Nanobody substitutions against a Hyphomicrobiales DUF4160 protein

The target was a DUF4160 domain-containing protein from Hyphomicrobiales, possibly a single domain of it: MHYIHHASAGHSRMPRIATLRSGAAIYVYADDHAPPHFHVRGARSNAQIRIEDLQVMRGFVLKADLVEAIEFAVANSDLLDTKWREFNERD

Starting nanobody, numbered sequentially along the chain: EVQLVESGGGLVQPGGSLRLSCVGSGRSISDYLMGWYRQAPGQEPEFLARIYTAGSTYYADSVKGRFTISRDLAKSTVYLQMDYLKPEDTAVYYCNALLVSTLDNAWGQGTQVTVSS

The two are predicted to dock like this:
């Protein structure tokens, strides 16, 4: 069992990457499970989006939040991948 | 709204190369996130590569170093150069266009690639 000491927004200073116009936010957490992904969190959205193909892996996301999250990911193509590696693939 | 037609598939021996083409019509591909996927029978589609509207690229780990996505906007064409092909690369290959502002997708009909000795 892998212990969870670097994950979760509730346990550390937030790895918030961006706040979207809809009010939802983009997060990349430390010590998160593969495959590489980011989170979209808002009042009615809580989903994980795979960085590789930009598909929703888990959770629920309003279309408006998803459109803005994908627009962010496209505009910041390197940032999310870099943050995932920084937070989850460090040695 | 954009229509996509793939070509360039075929039978190739292991270690060989193929270049797939995807021609877009009806609308300029310059506004789309373009990508390549493949699907073997009985499996879910597998993401391979995408090229962003600004021209940067992203690859799945399984093909990084062997496959190269590129495009020629004047010809409204996206390419997938596939090198060092293996039997495991056998699949139908699909081109995809994603209009990010709406999340609308267009898909081509697919082109068969068979890697066999």
């Amino acid at each position: 069992m892998h212990y969870i000491h670097h994950a979760s927004a509730g346990h550390s200073r937030m790895p918030r990457i961006a706040t979207l116009r809809s009010g939802a936010a983009i997060y990349v957490y430390a010590d998160d499970h593969a495959p590489p992904h980011f989170h979209v969190r808002g009042a009615r959205s809580n989903a994980q989006i795979r960085i590789e193909d930009l598909q929703v892996m888990r959770g629920f996301v309003l279309k408006a939040d998803l459109v803005e999250a994908i627009e962010f990911a496209v505009a910041n193509s390197d940032l999310l991948d870099t943050k995932w590696r920084e937070f989850n693939e460090r040695d | 709204e954009v229509q996509l037609v793939e070509s360039g598939g075929g039978l190739v021996q292991p270690g060989g190369s193929l270049r797939l083409s995807c021609v877009g019509s009806g609308r300029s591909i310059s506004d789309y996130l373009m990508g390549w996927y493949r699907q073997a029978p009985g499996q879910e589609p597998e993401f391979l590569a995408r090229i962003y509207t600004a021209g940067s690229t992203y690859y799945a780990d399984s093909v990084k170093g062997r496959f190269t996505i590129s495009r020629d906007l004047a010809k409204s064409t996206v390419y997938l150069q596939m090198d060092y092909l293996k039997p495991e690369d056998t699949a139908v290959y699909y081109c995809n266009a994603l209009l990010v502002s709406t999340l609308d997708n267009a898909w081509g009909q697919g082109t068969q690639v068979t890697v066999s000795s």

All structures and effects described here were computed, and none was measured in an experiment.

The first mutant, Ser56 to Asp in the nanobody's CDR2, was predicted to bind more weakly than the starting design. Neither settled into a reliable pose, so contacts could not explain the difference. The starting design remained the template, the best design so far and the basis for the next mutant.

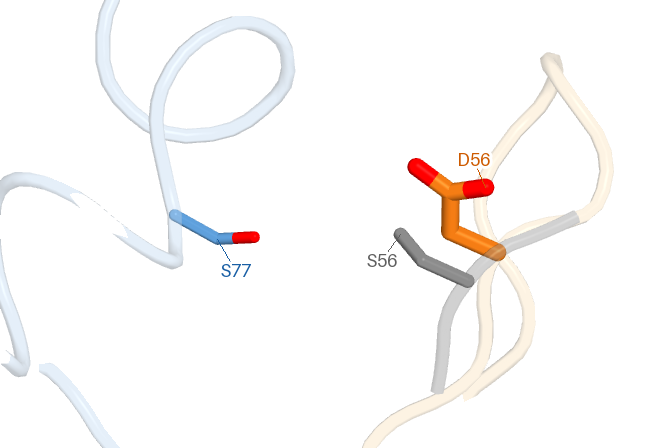
Ser56 to Asp near target Ser77, with the old side chain gray, the new one orange and target residues blue. Dashes in these pictures mark polar contacts in a single prediction; the text goes by what most predictions agree on, which may be fewer bonds.

Combining Ser30 to Gly in CDR1, Tyr58 to Arg in CDR2, and Asp104 to Glu and Asn105 to Pro in CDR3 also weakened predicted binding. The pose stayed uncertain, and no single substitution could be blamed.

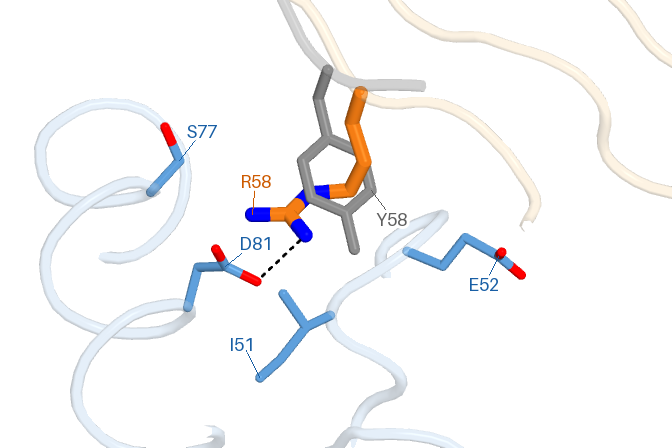
Tyr58 to Arg with target Ile51, Glu52, Ser77 and Asp81.

A mutant carrying Leu33 to Ile, Ser56 to Asp, Tyr58 to Trp and Leu98 to Ile was expected to bind more weakly. These changes spanned all three CDRs but produced no dependable pose to interpret, and none was kept.

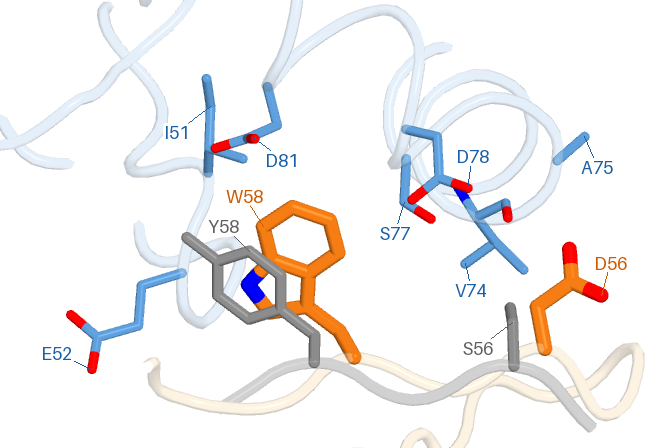
Tyr58 to Trp and Ser56 to Asp with target residues including Glu52, Ser77, Asp78 and Asp81.

With Ser56 to Lys, the nanobody was predicted to bind more tightly. A defined pose emerged in which Lys56 lay against target Ser77 and formed salt bridges with target Asp78 and Asp81. A positive charge probably suited this acidic patch, which could also explain why Asp had fared poorly. This mutant became the template.

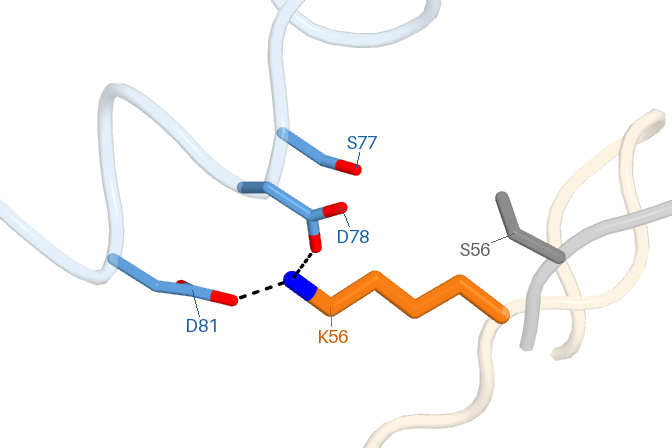
Ser56 to Lys with target Ser77, Asp78 and Asp81.

Ser30 to Gly on its own left predicted binding about the same. Neither side of the exchange made a lasting contact with the target from this CDR1 position, and Ser30 was retained.

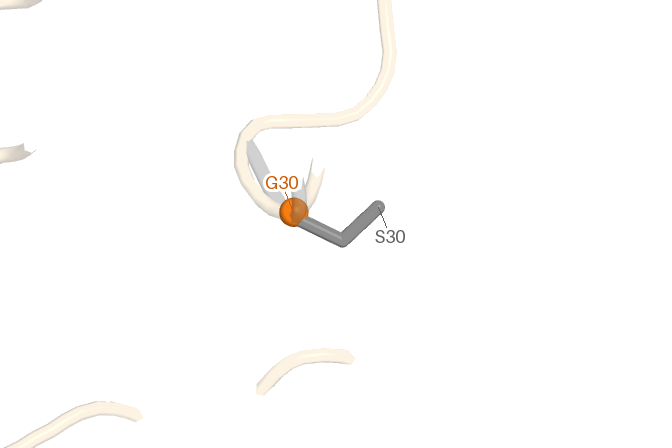
Ser30 to Gly, with no target residue close enough to show.

Replacing Lys56 with His gave weaker predicted binding. The shorter, mostly uncharged His hydrogen-bonded to target Ser77 but made neither salt bridge, a likely cost. Elsewhere, nanobody Leu33 left target Val74 and framework Tyr37 lost its hydrogen bond to target Asp53. Nanobody Arg50 traded a hydrogen bond to the Asp53 backbone for bonds to the backbone of target Ile51 and Glu52, and touched target Leu54.

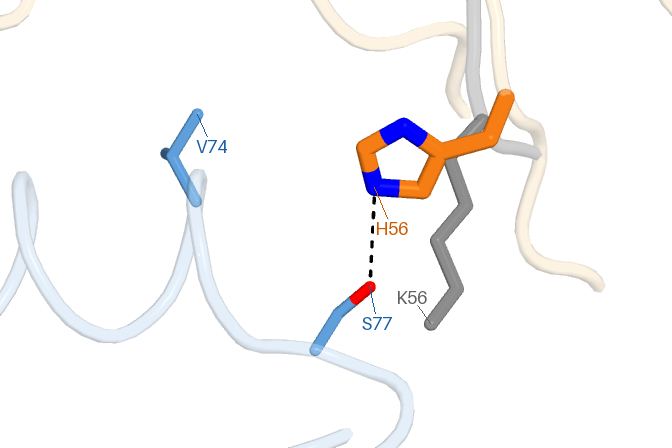
Lys56 to His with target Val74 and Ser77, the old binder overlaid on the new pose.

Val100 to Trp, in CDR3, was predicted to bind more weakly. Valine had rested against the target's helical residues Ile70 and Glu71, whereas the mutant had no reliable pose. The large indole may not have fitted where a small branched side chain did.

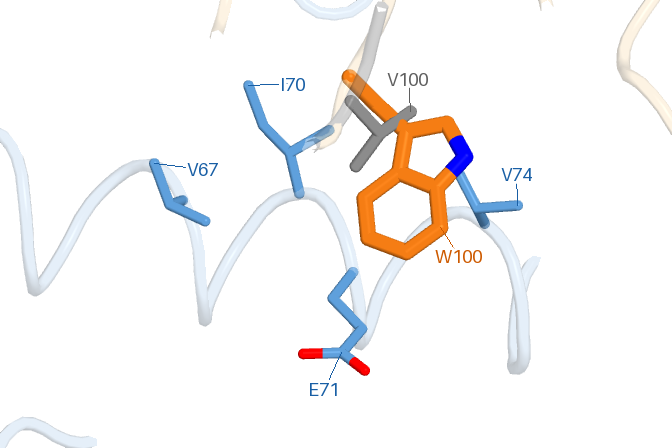
Val100 to Trp with target Val67, Ile70, Glu71 and Val74.

Changing Lys56 to Arg lowered the predicted affinity. The positive charge was preserved, yet the pose that had supported salt bridges to target Asp78 and Asp81 became uncertain. Charge alone was apparently not enough, and the broad guanidinium group may have fitted less well than the lysine amine.

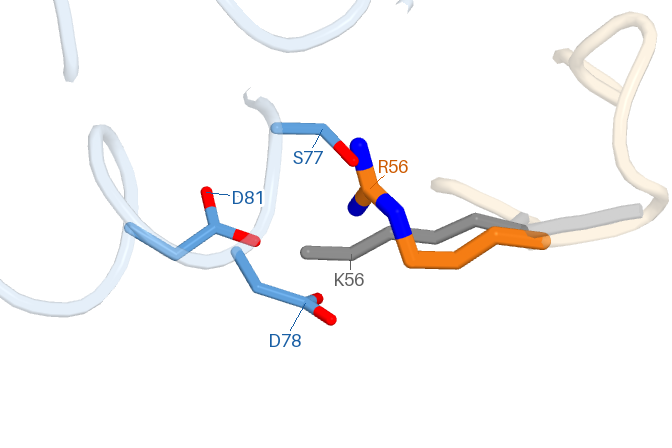
Lys56 to Arg with target Ser77, Asp78 and Asp81, the mutant overlaid on the earlier pose.

The CDR2 mutant Arg50 to His was expected to bind more weakly. Arg50 had lain against Asp53 in a target loop and hydrogen-bonded to its backbone, but with His no clear pose remained. Histidine probably lacked the reach and the multiple hydrogen-bond donors of arginine.

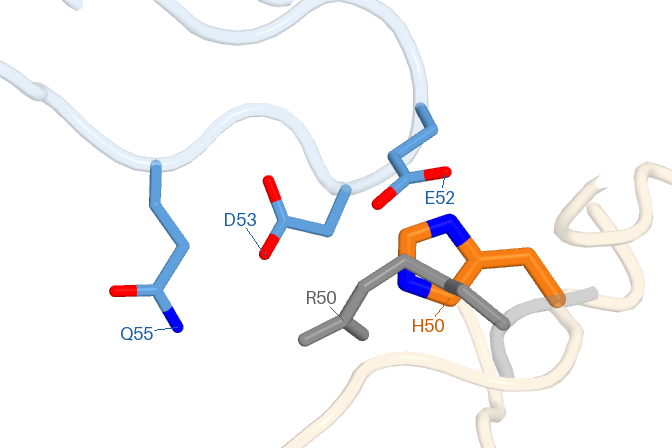
Arg50 to His with target Glu52, Asp53 and Gln55.

For Tyr59 to Asn, also in CDR2, the prediction was weaker binding. Tyr59 had only grazed target Glu52, and Asn made no persistent contact. The hydrogen bond between nanobody Tyr37 and target Asp53 also disappeared, so the effect may have been indirect. The Lys56 design stayed as the template.

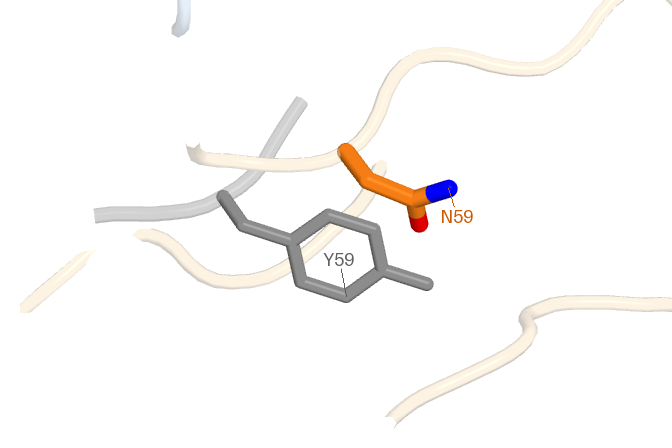
Tyr59 to Asn, with no target residue in drawing range.

Tyr52 to Ser, in CDR2, was predicted to bind far more tightly. The tyrosine had hydrogen-bonded to the backbone of target Ile51 and packed against Leu54, Val74 and Ser77, while the serine merely brushed Val74. Nanobody Arg50 left target Asp53, bonded to the backbone of Ile51 and Glu52, and settled against Leu54. Nanobody Tyr37 lost its bond to Asp53.

Removing the ring plausibly gave Arg50 room along this loop, showing that a residue with many contacts could still be in the way. A similar Arg50 shift had occurred in the His56 mutant, however, so the shift alone did not guarantee a gain. Ser52 was carried forward with Lys56.

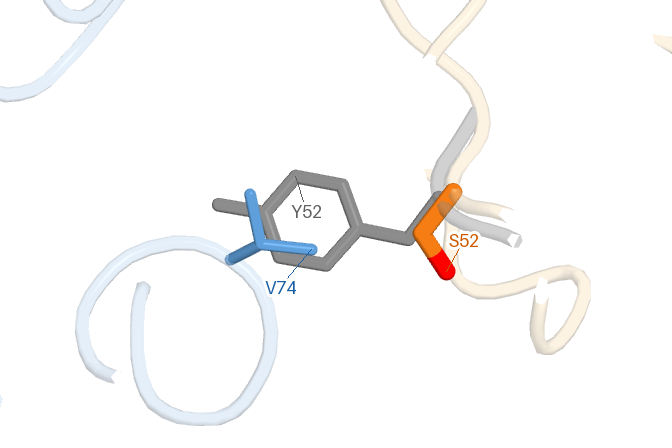
Tyr52 to Ser with target Val74, the old binder overlaid on the new pose.

Leu98 to Phe, in CDR3, made little difference to predicted binding. The ring reached target Ile70, which leucine had not steadily contacted, but the backbone of nanobody Thr102 lost a hydrogen bond to target Lys63. The two effects may have cancelled, and the template was unchanged.

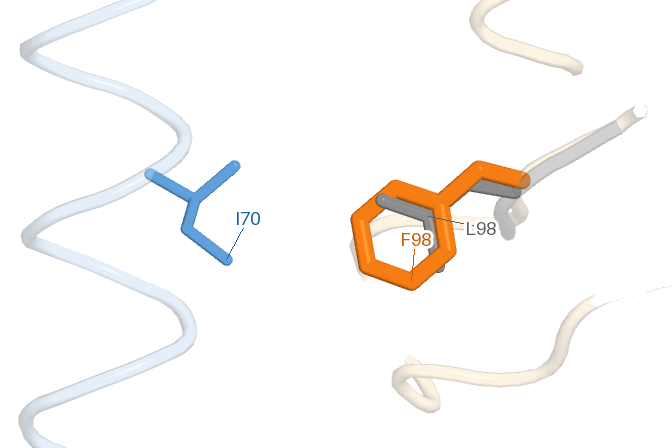
Leu98 to Phe with target Ile70.

Together, Ser52 to Asn, Lys56 to Ser, Tyr58 to Arg and Leu98 to Phe were predicted to make binding far weaker. Tyr58 had packed against target Glu52, Ser77 and Asp81 and hydrogen-bonded to Asp81, whereas Arg offered only a salt bridge to Asp81. Lys56, which in this template bonded to the backbone of target Ala75, gave way to a serine with no stable contact.

Asn52 met target Val74 as nanobody Leu33 lost it, and nanobody Tyr37 gained contact with target Asp53. Phe98 again reached target Ile70, with the Thr102 bond lost. Since Phe98 alone had been neutral, the CDR2 changes were the likelier cause, though they could not be separated.

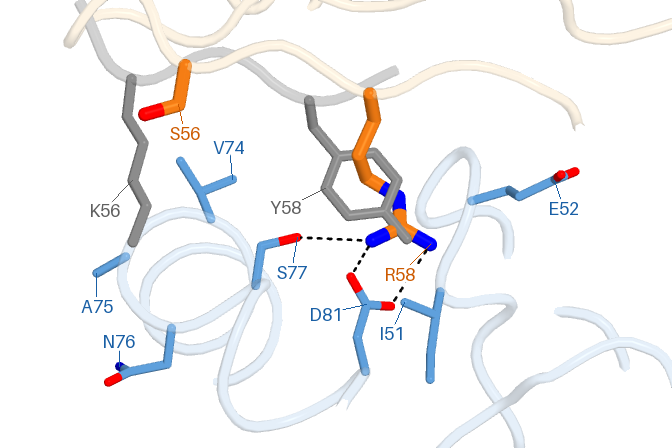
Tyr58 to Arg and Lys56 to Ser with target residues including Glu52, Ala75, Ser77 and Asp81.

The mutant with Lys56 to Leu, Leu98 to Phe, Ser101 to Arg and Asn105 to Gln was predicted to bind more tightly. Leu56 replaced the hydrogen bond to target Ala75 with packing against that small nonpolar residue, and Phe98 rested on target Ile70. In CDR3, Ser101 had skimmed only target Val67, while Arg also skimmed Lys63 and Glu71, and Gln105 made a faint new contact with target Gln55. Nanobody Tyr37 met target Asp53, and Thr102 lost its bond to target Lys63.

No substitution could be credited individually, but position 56 evidently did not require a charge in this setting. All four entered the template.

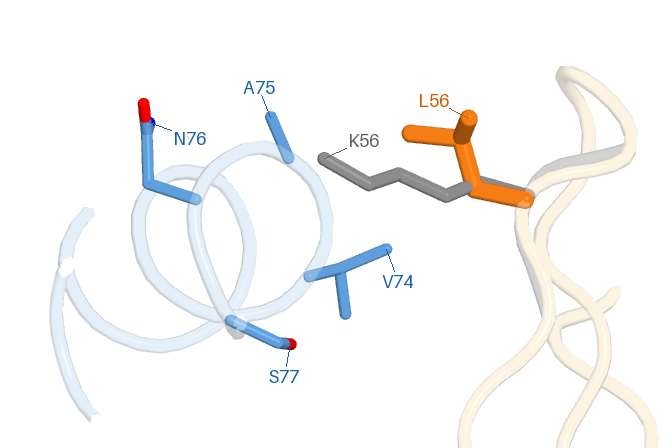
Lys56 to Leu with target Val74, Ala75, Asn76 and Ser77.

Arg50 to Met, Tyr58 to Gln, Phe98 to Leu and Leu103 to Thr gave a mutant expected to bind far more weakly, with no reliable pose. Arg50 had hydrogen-bonded to target Ser77 and the Ile51 and Glu52 backbone, which a methionine side chain could not do. The Tyr58 and Phe98 rings were gone too, as was CDR3 Leu103, which had packed against Lys63, Leu66 and Val67 on a target helix. Any of these losses could have contributed.

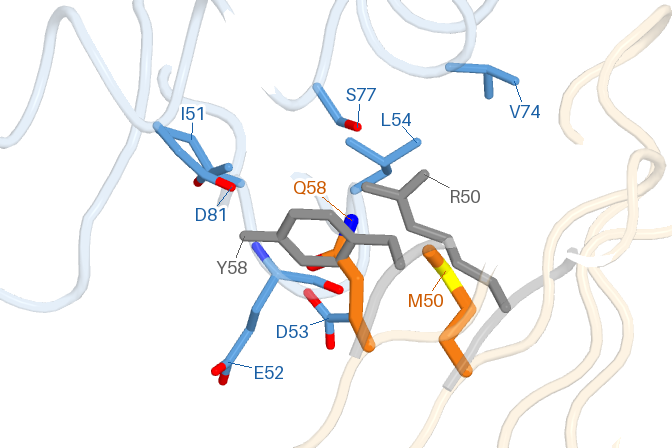
Tyr58 to Gln and Arg50 to Met with target residues including Ile51, Glu52, Ser77 and Asp81.

With Arg101 to Lys, predicted binding was essentially unchanged. Both side chains only brushed target Lys63, Val67 and Glu71, consistent with a peripheral position that accepted either basic residue. Arg101 stayed.

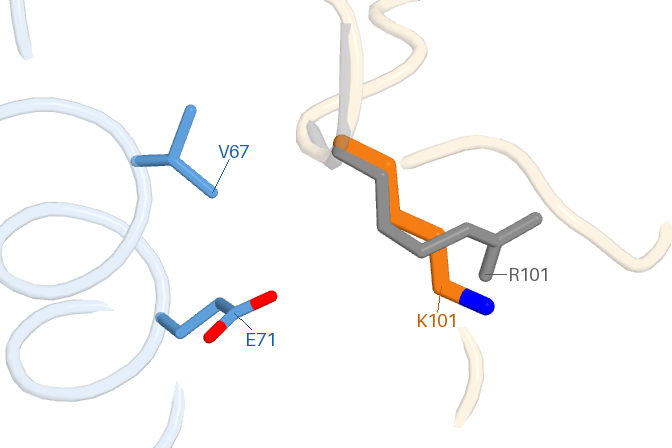
Arg101 to Lys with target Val67 and Glu71.

Far weaker binding was predicted when Arg50 to Phe, Tyr58 to Met, Phe98 to Leu and Val100 to Leu were combined. Phe50 and Met58 both packed against target Leu54 and Val74, and Met58 also against Ser77, but the hydrogen bonds of both original residues vanished. Leu98 hardly reached target Ile70, Leu100 contacted Glu71 instead of Ile70, and nanobody Tyr37 left target Asp53. Nonpolar packing seemed a poor substitute for the polar contacts, although the loosening around Ile70 may also have mattered.

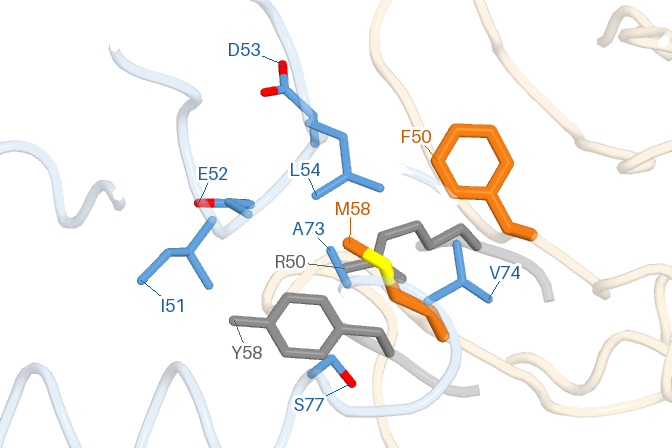
Tyr58 to Met and Arg50 to Phe with target residues including Ile51, Glu52, Leu54, Val74 and Ser77.

Arg50 to Gly alone was predicted to bind far more weakly. Glycine kept none of the contacts with target Ile51, Glu52, Leu54 and Ser77, and the nanobody adopted a different pose. This suggested that the arginine anchored its orientation.

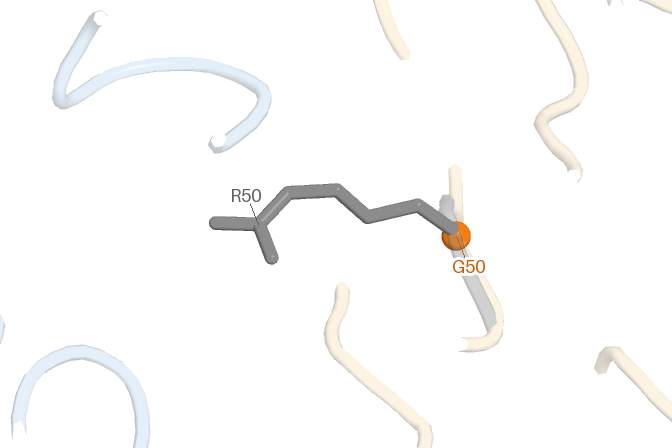
Arg50 to Gly, the old binder overlaid on the new pose, with no target residue close enough to show.

The best design carried Tyr52 to Ser, Ser56 to Leu, Leu98 to Phe, Ser101 to Arg and Asn105 to Gln. It had a confidently modelled interface and was predicted to bind far more tightly than the starting nanobody.

Its sequence: EVQLVESGGGLVQPGGSLRLSCVGSGRSISDYLMGWYRQAPGQEPEFLARISTAGLTYYADSVKGRFTISRDLAKSTVYLQMDYLKPEDTAVYYCNAFLVRTLDQAWGQGTQVTVSS

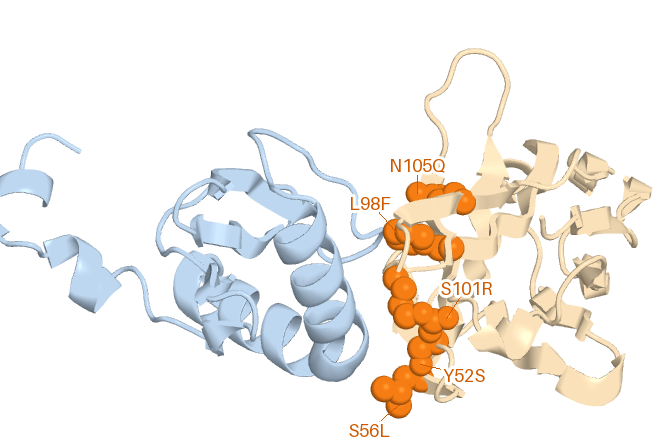
The final complex, with the target pale blue, the binder pale orange and side chains that differ from the start as orange spheres.

Overall, the predictions favored a nanobody with Arg50 donating hydrogen bonds to the target's Ile51 and Glu52 backbone and to Ser77, and a small residue at nanobody position 52 leaving it room. Tyr58 supplied a ring and a hydroxyl near target Asp81, although it was never replaced alone. Framework Tyr37 and Phe47 lay against the target loop at Asp53. The target's helical surface was matched by nonpolar side chains: nanobody Leu33 on Val74, Leu56 on Ala75, Phe98 and Val100 on Ile70, and Leu103 on Lys63, Leu66 and Val67. Lys had also served at position 56, and position 101 took either Arg or Lys.

The predictions argued against replacing Arg50, keeping a bulky Tyr at 52, or introducing Asn at 59 or Trp at 100. Asp, His and Arg at 56 were also disfavored in the templates where they were tried.